Mutations in a minibinder directed at a Chitinophaga DUF6705 family protein

The starting design is a helical minibinder of 63 residues that adopts no reliable position on its target, a DUF6705 family protein from Chitinophaga.

Target sequence: MKTIFFLAFMLLSNLAFAQKRVAAPELAPFAGTWEYTENNQTFRIELKLGTLAMSGVTVDVLEGRLIYSANKKVVQNTLDSPKPNITNGILADKSTSVNKVQFFFHDAVKGKNGDGFLEFVPGTNDKLLWTLNNREIVSSGETVDYGFSVPVKATLRKLK

Starting binder sequence: MEEEVDKLIEKLKRYGSKLPPLAQKYIIMYKRVKNFLDEEELKKVLEAVYKELKAALEELESQ

All structures and binding effects described here are computed, not measured. Each variant is made from, and compared with, the reference, meaning the best design so far. Mutations are always in the binder and are carried forward only where stated.

1. Leu19, a loop residue with no defined target partner, is changed to Val. The mutation is predicted to be neutral. With the shorter side chain, the binder's position remains unresolved.

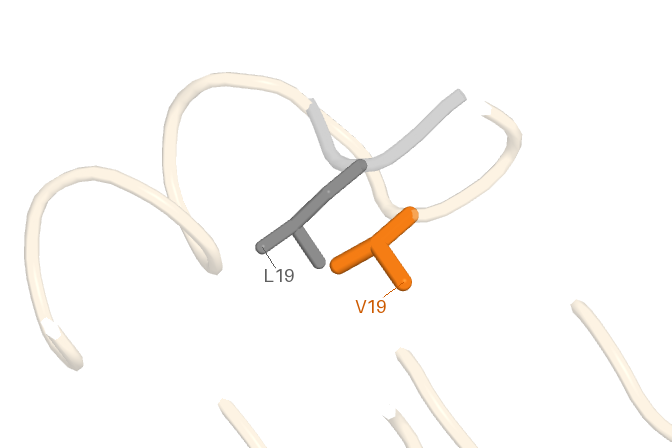
Leu19 to Val, with the old side chain gray and the new one orange; target residues, otherwise blue, are too distant to appear. The close-ups each come from a single predicted structure, whose polar contacts are dashed; a bond that most other predictions lack is treated as absent in the text.

2. Arg14 to Lys in helix 1 is combined with Arg32 to Met in helix 2; neither arginine has assignable contacts. Predicted affinity is about the same, and the binder still finds no definite site.

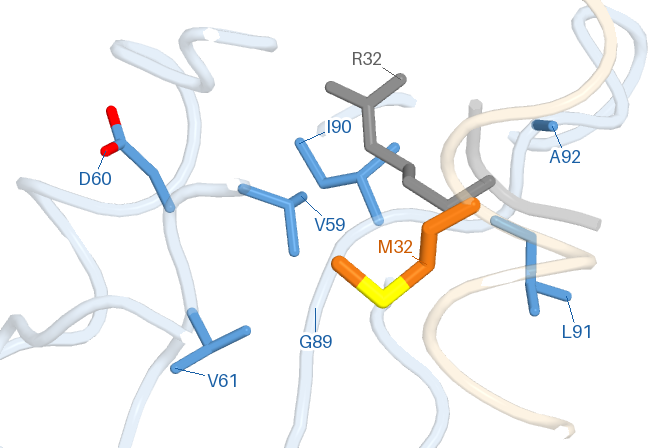
Arg32 to Met, shown with target Val59, Asp60, Ile90 and Leu91.

3. Leu22 to Glu and Tyr26 to His alter helix 2, where contacts are likewise undefined. The pair is predicted to be advantageous, and this variant becomes the reference. The binder now settles on the target, with His26 against target Met54, while Glu22 has no consistent partner. The smaller ring may fit better beside the methionine, but neither mutation is tested alone.

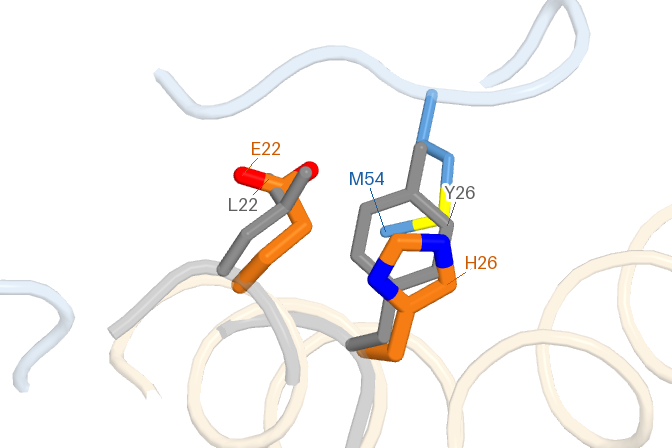
Tyr26 to His and Leu22 to Glu, with target Met54.

4. Ile28 in helix 2, which rests on target Asn88, Ile90 and Phe104, is changed to Trp. This is predicted to be tolerated. The indole keeps those partners and also reaches target Val59, Val61 and Gly89, so there appears to be room for bulk but little reward for it.

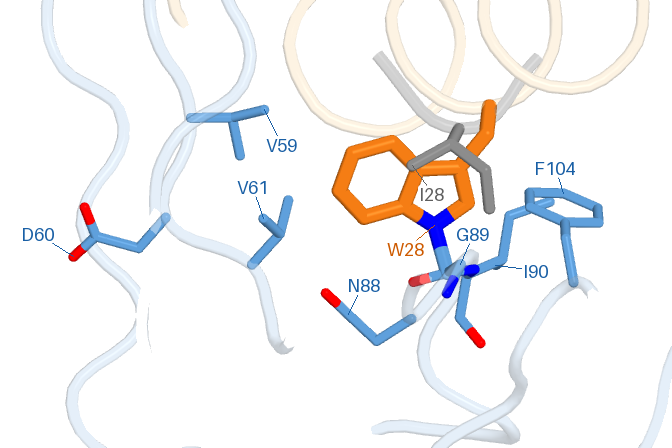
Ile28 to Trp, among target Val59, Val61, Asn88, Ile90 and Phe104.

5. Ser17 to Asn accompanies Gln24 to Ile. The loop serine hydrogen-bonds to target Glu136, and the helix 2 glutamine lies against target Phe104. The modelled interaction is essentially unchanged. Asn17 meets target Lys112 and pairs backbone to backbone with Asn113, while Ile24 touches target Phe104 and Asn113. Binder Ile28 and Lys31 gain packing, but Arg32 loses a hydrogen bond to the backbone of target Ala23, so gains and losses may cancel.

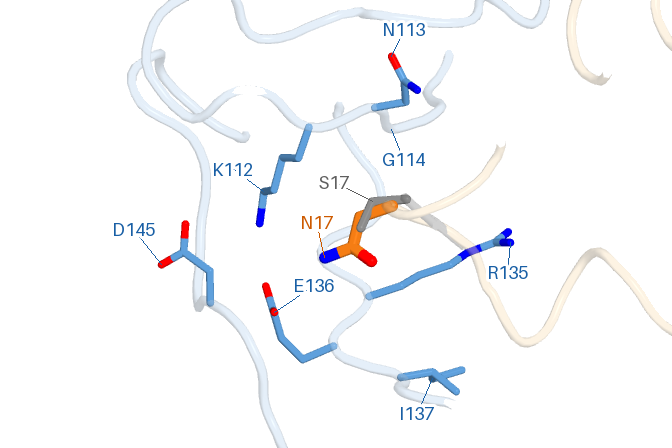
Ser17 to Asn, with target Lys112, Asn113, Arg135 and Glu136.

6. Glu41 in helix 3, lying against target Lys20, is changed to Gln. Predicted affinity is lower, and the binder can no longer be placed reliably. Since Gln is similar in size but uncharged, attraction to the lysine probably helps anchor this end of the interface.

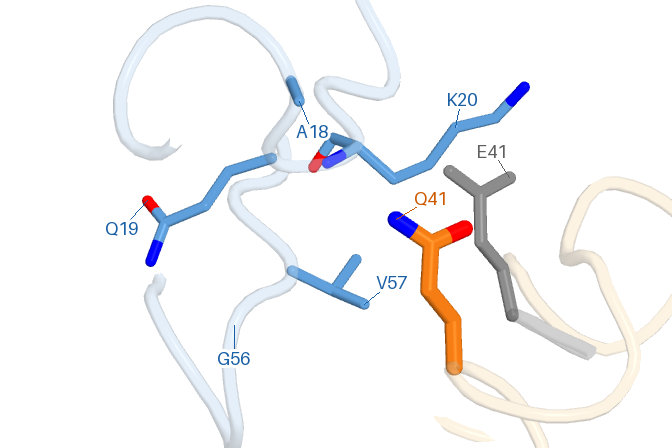
Glu41 to Gln, with target Gln19, Lys20 and Val57.

7. Arg32 to Phe replaces a side chain that hydrogen-bonds to the backbone of target Ala23 and runs along Val59 and Ile90. The mutation is predicted to be damaging, and the binding geometry becomes uncertain. A phenyl ring cannot donate that hydrogen bond and may be too rigid to follow the arginine's path.

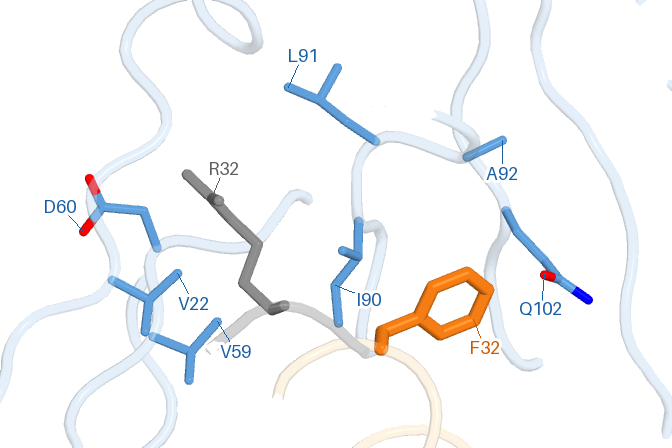
Arg32 to Phe, with target Val22, Val59, Asp60 and Ile90.

8. Arg14, which only grazes target Ile137, is changed to Phe. The effect is predicted to be neutral. The ring makes equally marginal contact, suggesting that this helix 1 position is too peripheral to matter much.

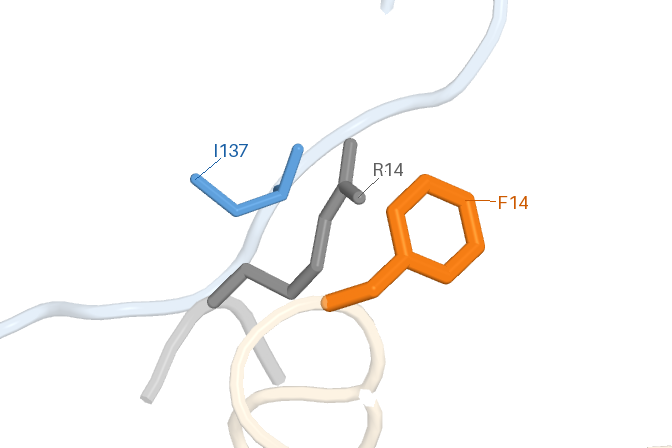
Arg14 to Phe, near target Ile137.

9. Gln24, resting on target Phe104, is changed to Lys. This is predicted to destabilize the complex, and no dependable arrangement remains. Repulsion from nearby target Arg135 is a plausible cause.

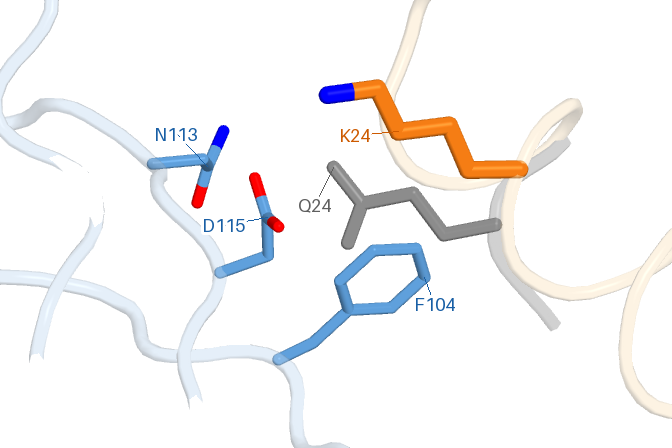
Gln24 to Lys, with target Phe104, Asn113 and Asp115.

10. Gln24 to Glu places an acid at the same contact with target Phe104. Predicted affinity is higher, and Glu24 joins Glu22 and His26 in the reference. It keeps the Phe104 contact and forms a salt bridge with target Arg135, the likely source of the gain. Binder Val33 and Val49 also gain packing on target Val59 and Met54, respectively, while Ile28 leaves Phe104.

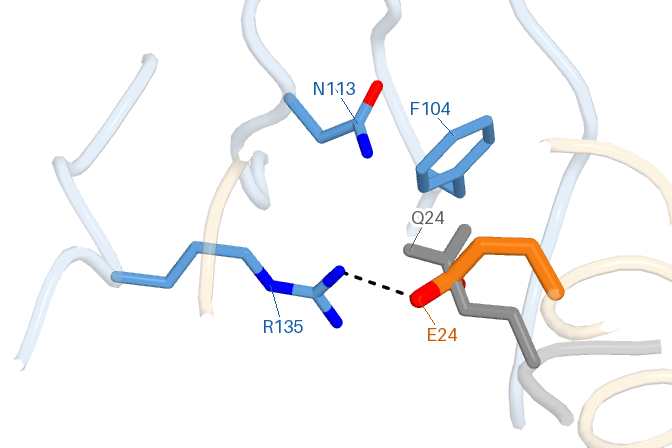
Gln24 to Glu, with target Phe104, Asn113 and Arg135.

11. Glu24 to Lys is paired with Lys31 to Arg, also in helix 2. Glu24 engages target Phe104 and Arg135, and Lys31 leans on target Ile90. The modelled interaction gets weaker. Lys24 retains Phe104 and hydrogen-bonds to target Asn113, and Arg31 retains Ile90, but the salt bridge disappears, as do some binder contacts with target Lys20 and Met54. Given variant 9, the charge reversal is the likelier cause.

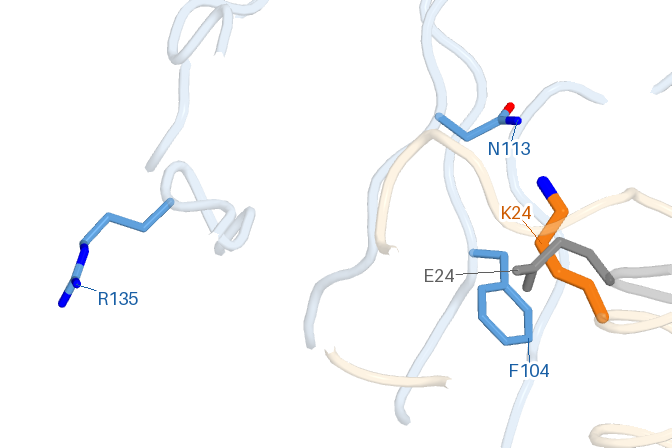
Glu24 to Lys, with target Phe104, Asn113 and Arg135.

12. Glu24 to Asp and Lys31 to Phe alter the same contacts with target Phe104, Arg135 and Ile90. Together they are predicted to be tolerated. Asp24 preserves both the packing and the salt bridge, whereas Phe31 only brushes Ile90, and contacts elsewhere are both gained and lost. Charge appears to matter more than length at position 24.

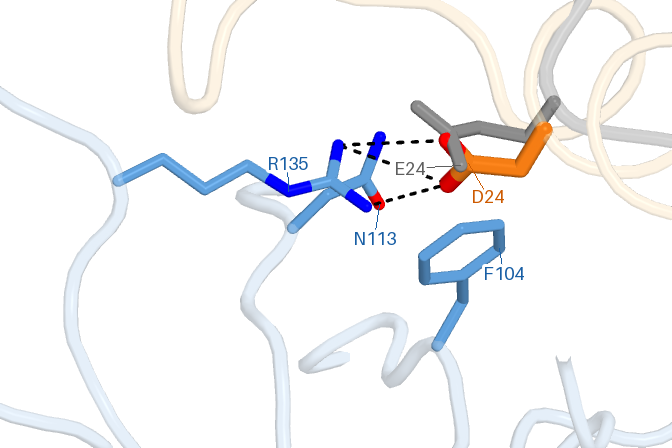
Glu24 to Asp, with target Phe104, Asn113 and Arg135.

13. Val45 in helix 3, in light contact with target Met54, Ser55 and Val57, is changed to Ser. This is predicted to be deleterious. Ser45 no longer reaches Val57, and binder His26, Met29 and Leu37 lose their packing on target Met54, Ala53 and Val57, respectively. The valine may support a hydrophobic cluster that a small polar residue cannot maintain.

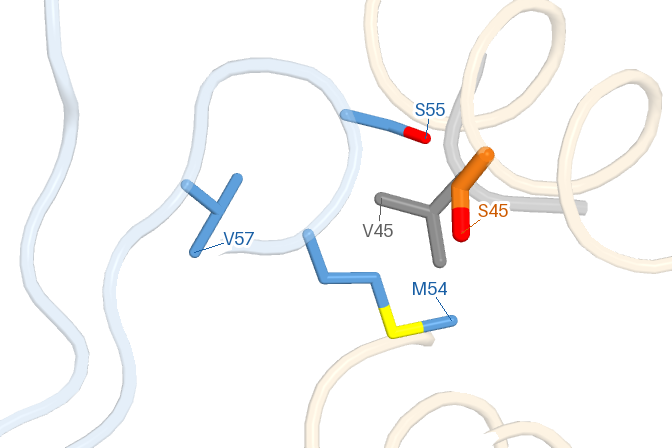
Val45 to Ser, with target Met54, Ser55 and Val57.

14. Ser17, which now touches target Lys112 and hydrogen-bonds to Asn113 and Glu136, is changed to Thr. Predicted affinity hardly moves. Thr17 keeps only the backbone pairing with Asn113, while binder Arg14 and Val45 gain packing on target Val138 and Val57. The serine's other contacts seem dispensable or easily offset.

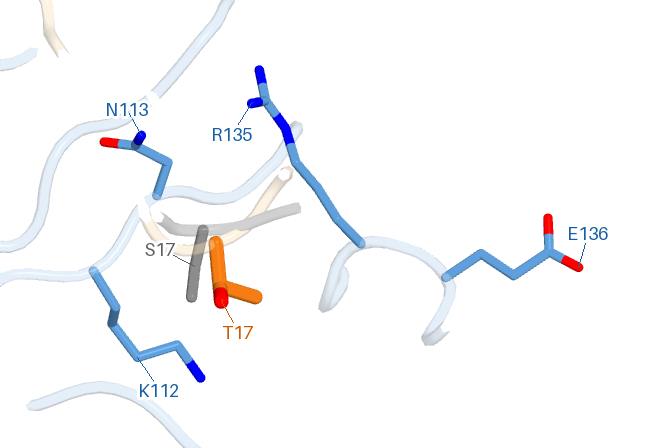
Ser17 to Thr, with target Lys112, Asn113, Arg135 and Glu136.

15. Gly16 to Tyr and Leu37 to Val affect separate loops. Gly16 skims target Asn113 and Arg135 through Ile137, while Leu37 sits against target Lys20 and Val57. The combination is predicted to be neutral. Tyr16 lies on Arg135 and Val37 keeps the leucine's partners, but packing lost at binder Val33 and Val49 may offset any gain.

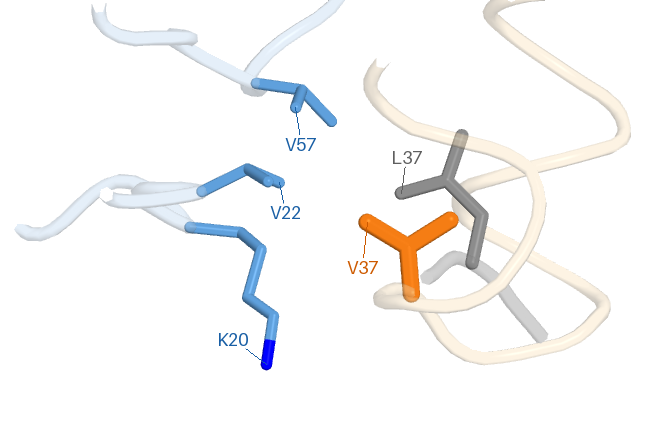
Leu37 to Val, with target Lys20, Val22 and Val57.

16. Val33 to Met is combined with Phe36 to Met. Val33 in helix 2 contacts target Val22, Val57 and Val59; Phe36, in the following loop, touches Val22 and hydrogen-bonds through its backbone to target Lys20. Predicted affinity is lower. Met36 preserves its contacts, but Met33 loses Val22. Flexible methionines may fit this surface less snugly, although the two effects cannot be separated.

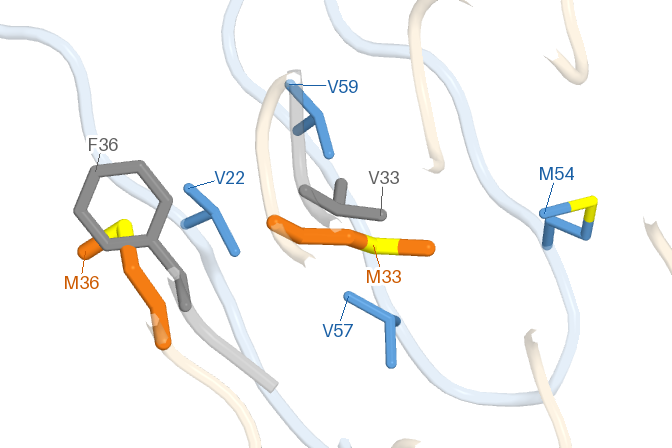
Val33 to Met and Phe36 to Met, with target Val22, Met54, Val57 and Val59.

17. Met29 to Arg accompanies Leu37 to Tyr. Met29 in helix 2 lies across target Leu52, Ala53, Met54 and Val59, and Leu37 adjoins target Lys20 and Val57. The variant is predicted to be severely damaging, and the binder loses its defined placement. Burying a charge in a nonpolar patch is a likely cause, though Tyr37 may contribute.

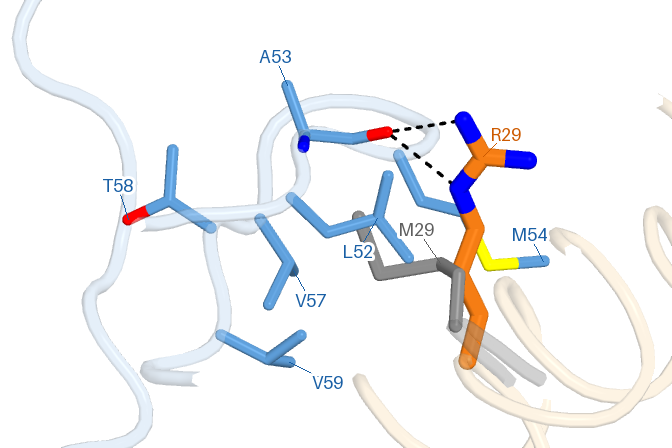
Met29 to Arg, with target Leu52, Ala53, Met54 and Val59.

18. Met29 to Phe alone changes the residue covering target Leu52, Ala53, Met54 and Val59. The modelled interaction gets much stronger, and the variant becomes the reference. Phe29 keeps these partners and adds target Val57 and Thr58. Elsewhere, binder Glu22 forms a salt bridge with target Lys83, and binder Ile28 and Val45 settle against target Phe104 and Val57. The broad, rigid ring probably covers the hydrophobic strands more fully and seats the whole binder better.

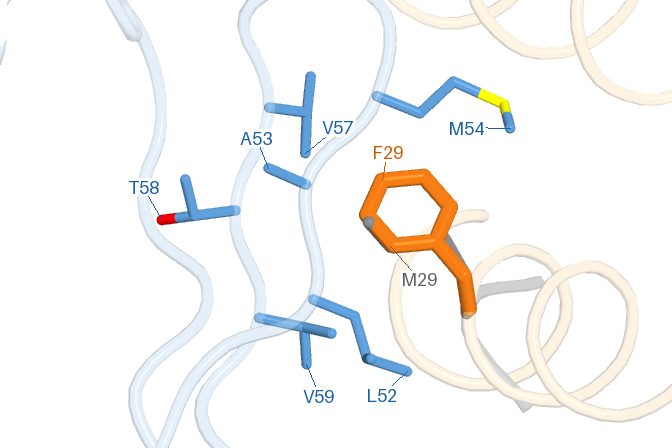
Met29 to Phe, with target Leu52, Ala53, Met54, Val57, Thr58 and Val59.

The best design overall is variant 18, carrying Leu22 to Glu, Gln24 to Glu, Tyr26 to His and Met29 to Phe. Its predicted affinity is far higher than that of the starting design, and its interface is modelled with confidence.

Final binder sequence: MEEEVDKLIEKLKRYGSKLPPEAEKHIIFYKRVKNFLDEEELKKVLEAVYKELKAALEELESQ

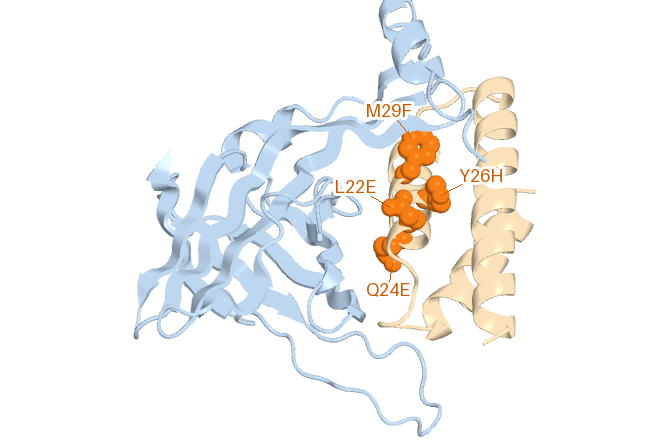
The final complex, with the target pale blue, the binder pale orange and side chains that differ from the start as orange spheres.

The predictions favor a binder that covers the target's hydrophobic strand surface from Leu52 to Val59. An aromatic Phe at binder position 29 forms the center, supported by nonpolar Val33, Leu37 and Val45. Binder His26, Ala48 and Val49 surround target Met54, while Phe36 covers target Val22 and Ile28 meets target Phe104.

Around this core, they favor acids facing the target's basic residues: Glu or Asp at position 24 for Arg135, Glu41 for Lys20 and, less directly tested, Glu22 for Lys83. Position 32 suits Arg, which combines packing with a hydrogen bond, in the final design to the backbone of target Asp60. Binder loop positions 16, 17 and 19 engage target Asn113 and Arg135 through their backbone, and their side chains appear less critical. The predictions disfavor Lys at 24, loss of the charge at 41, Phe at 32 and Ser at 45, as well as methionines at both 33 and 36 and, most strongly, Arg at 29 together with Tyr at 37.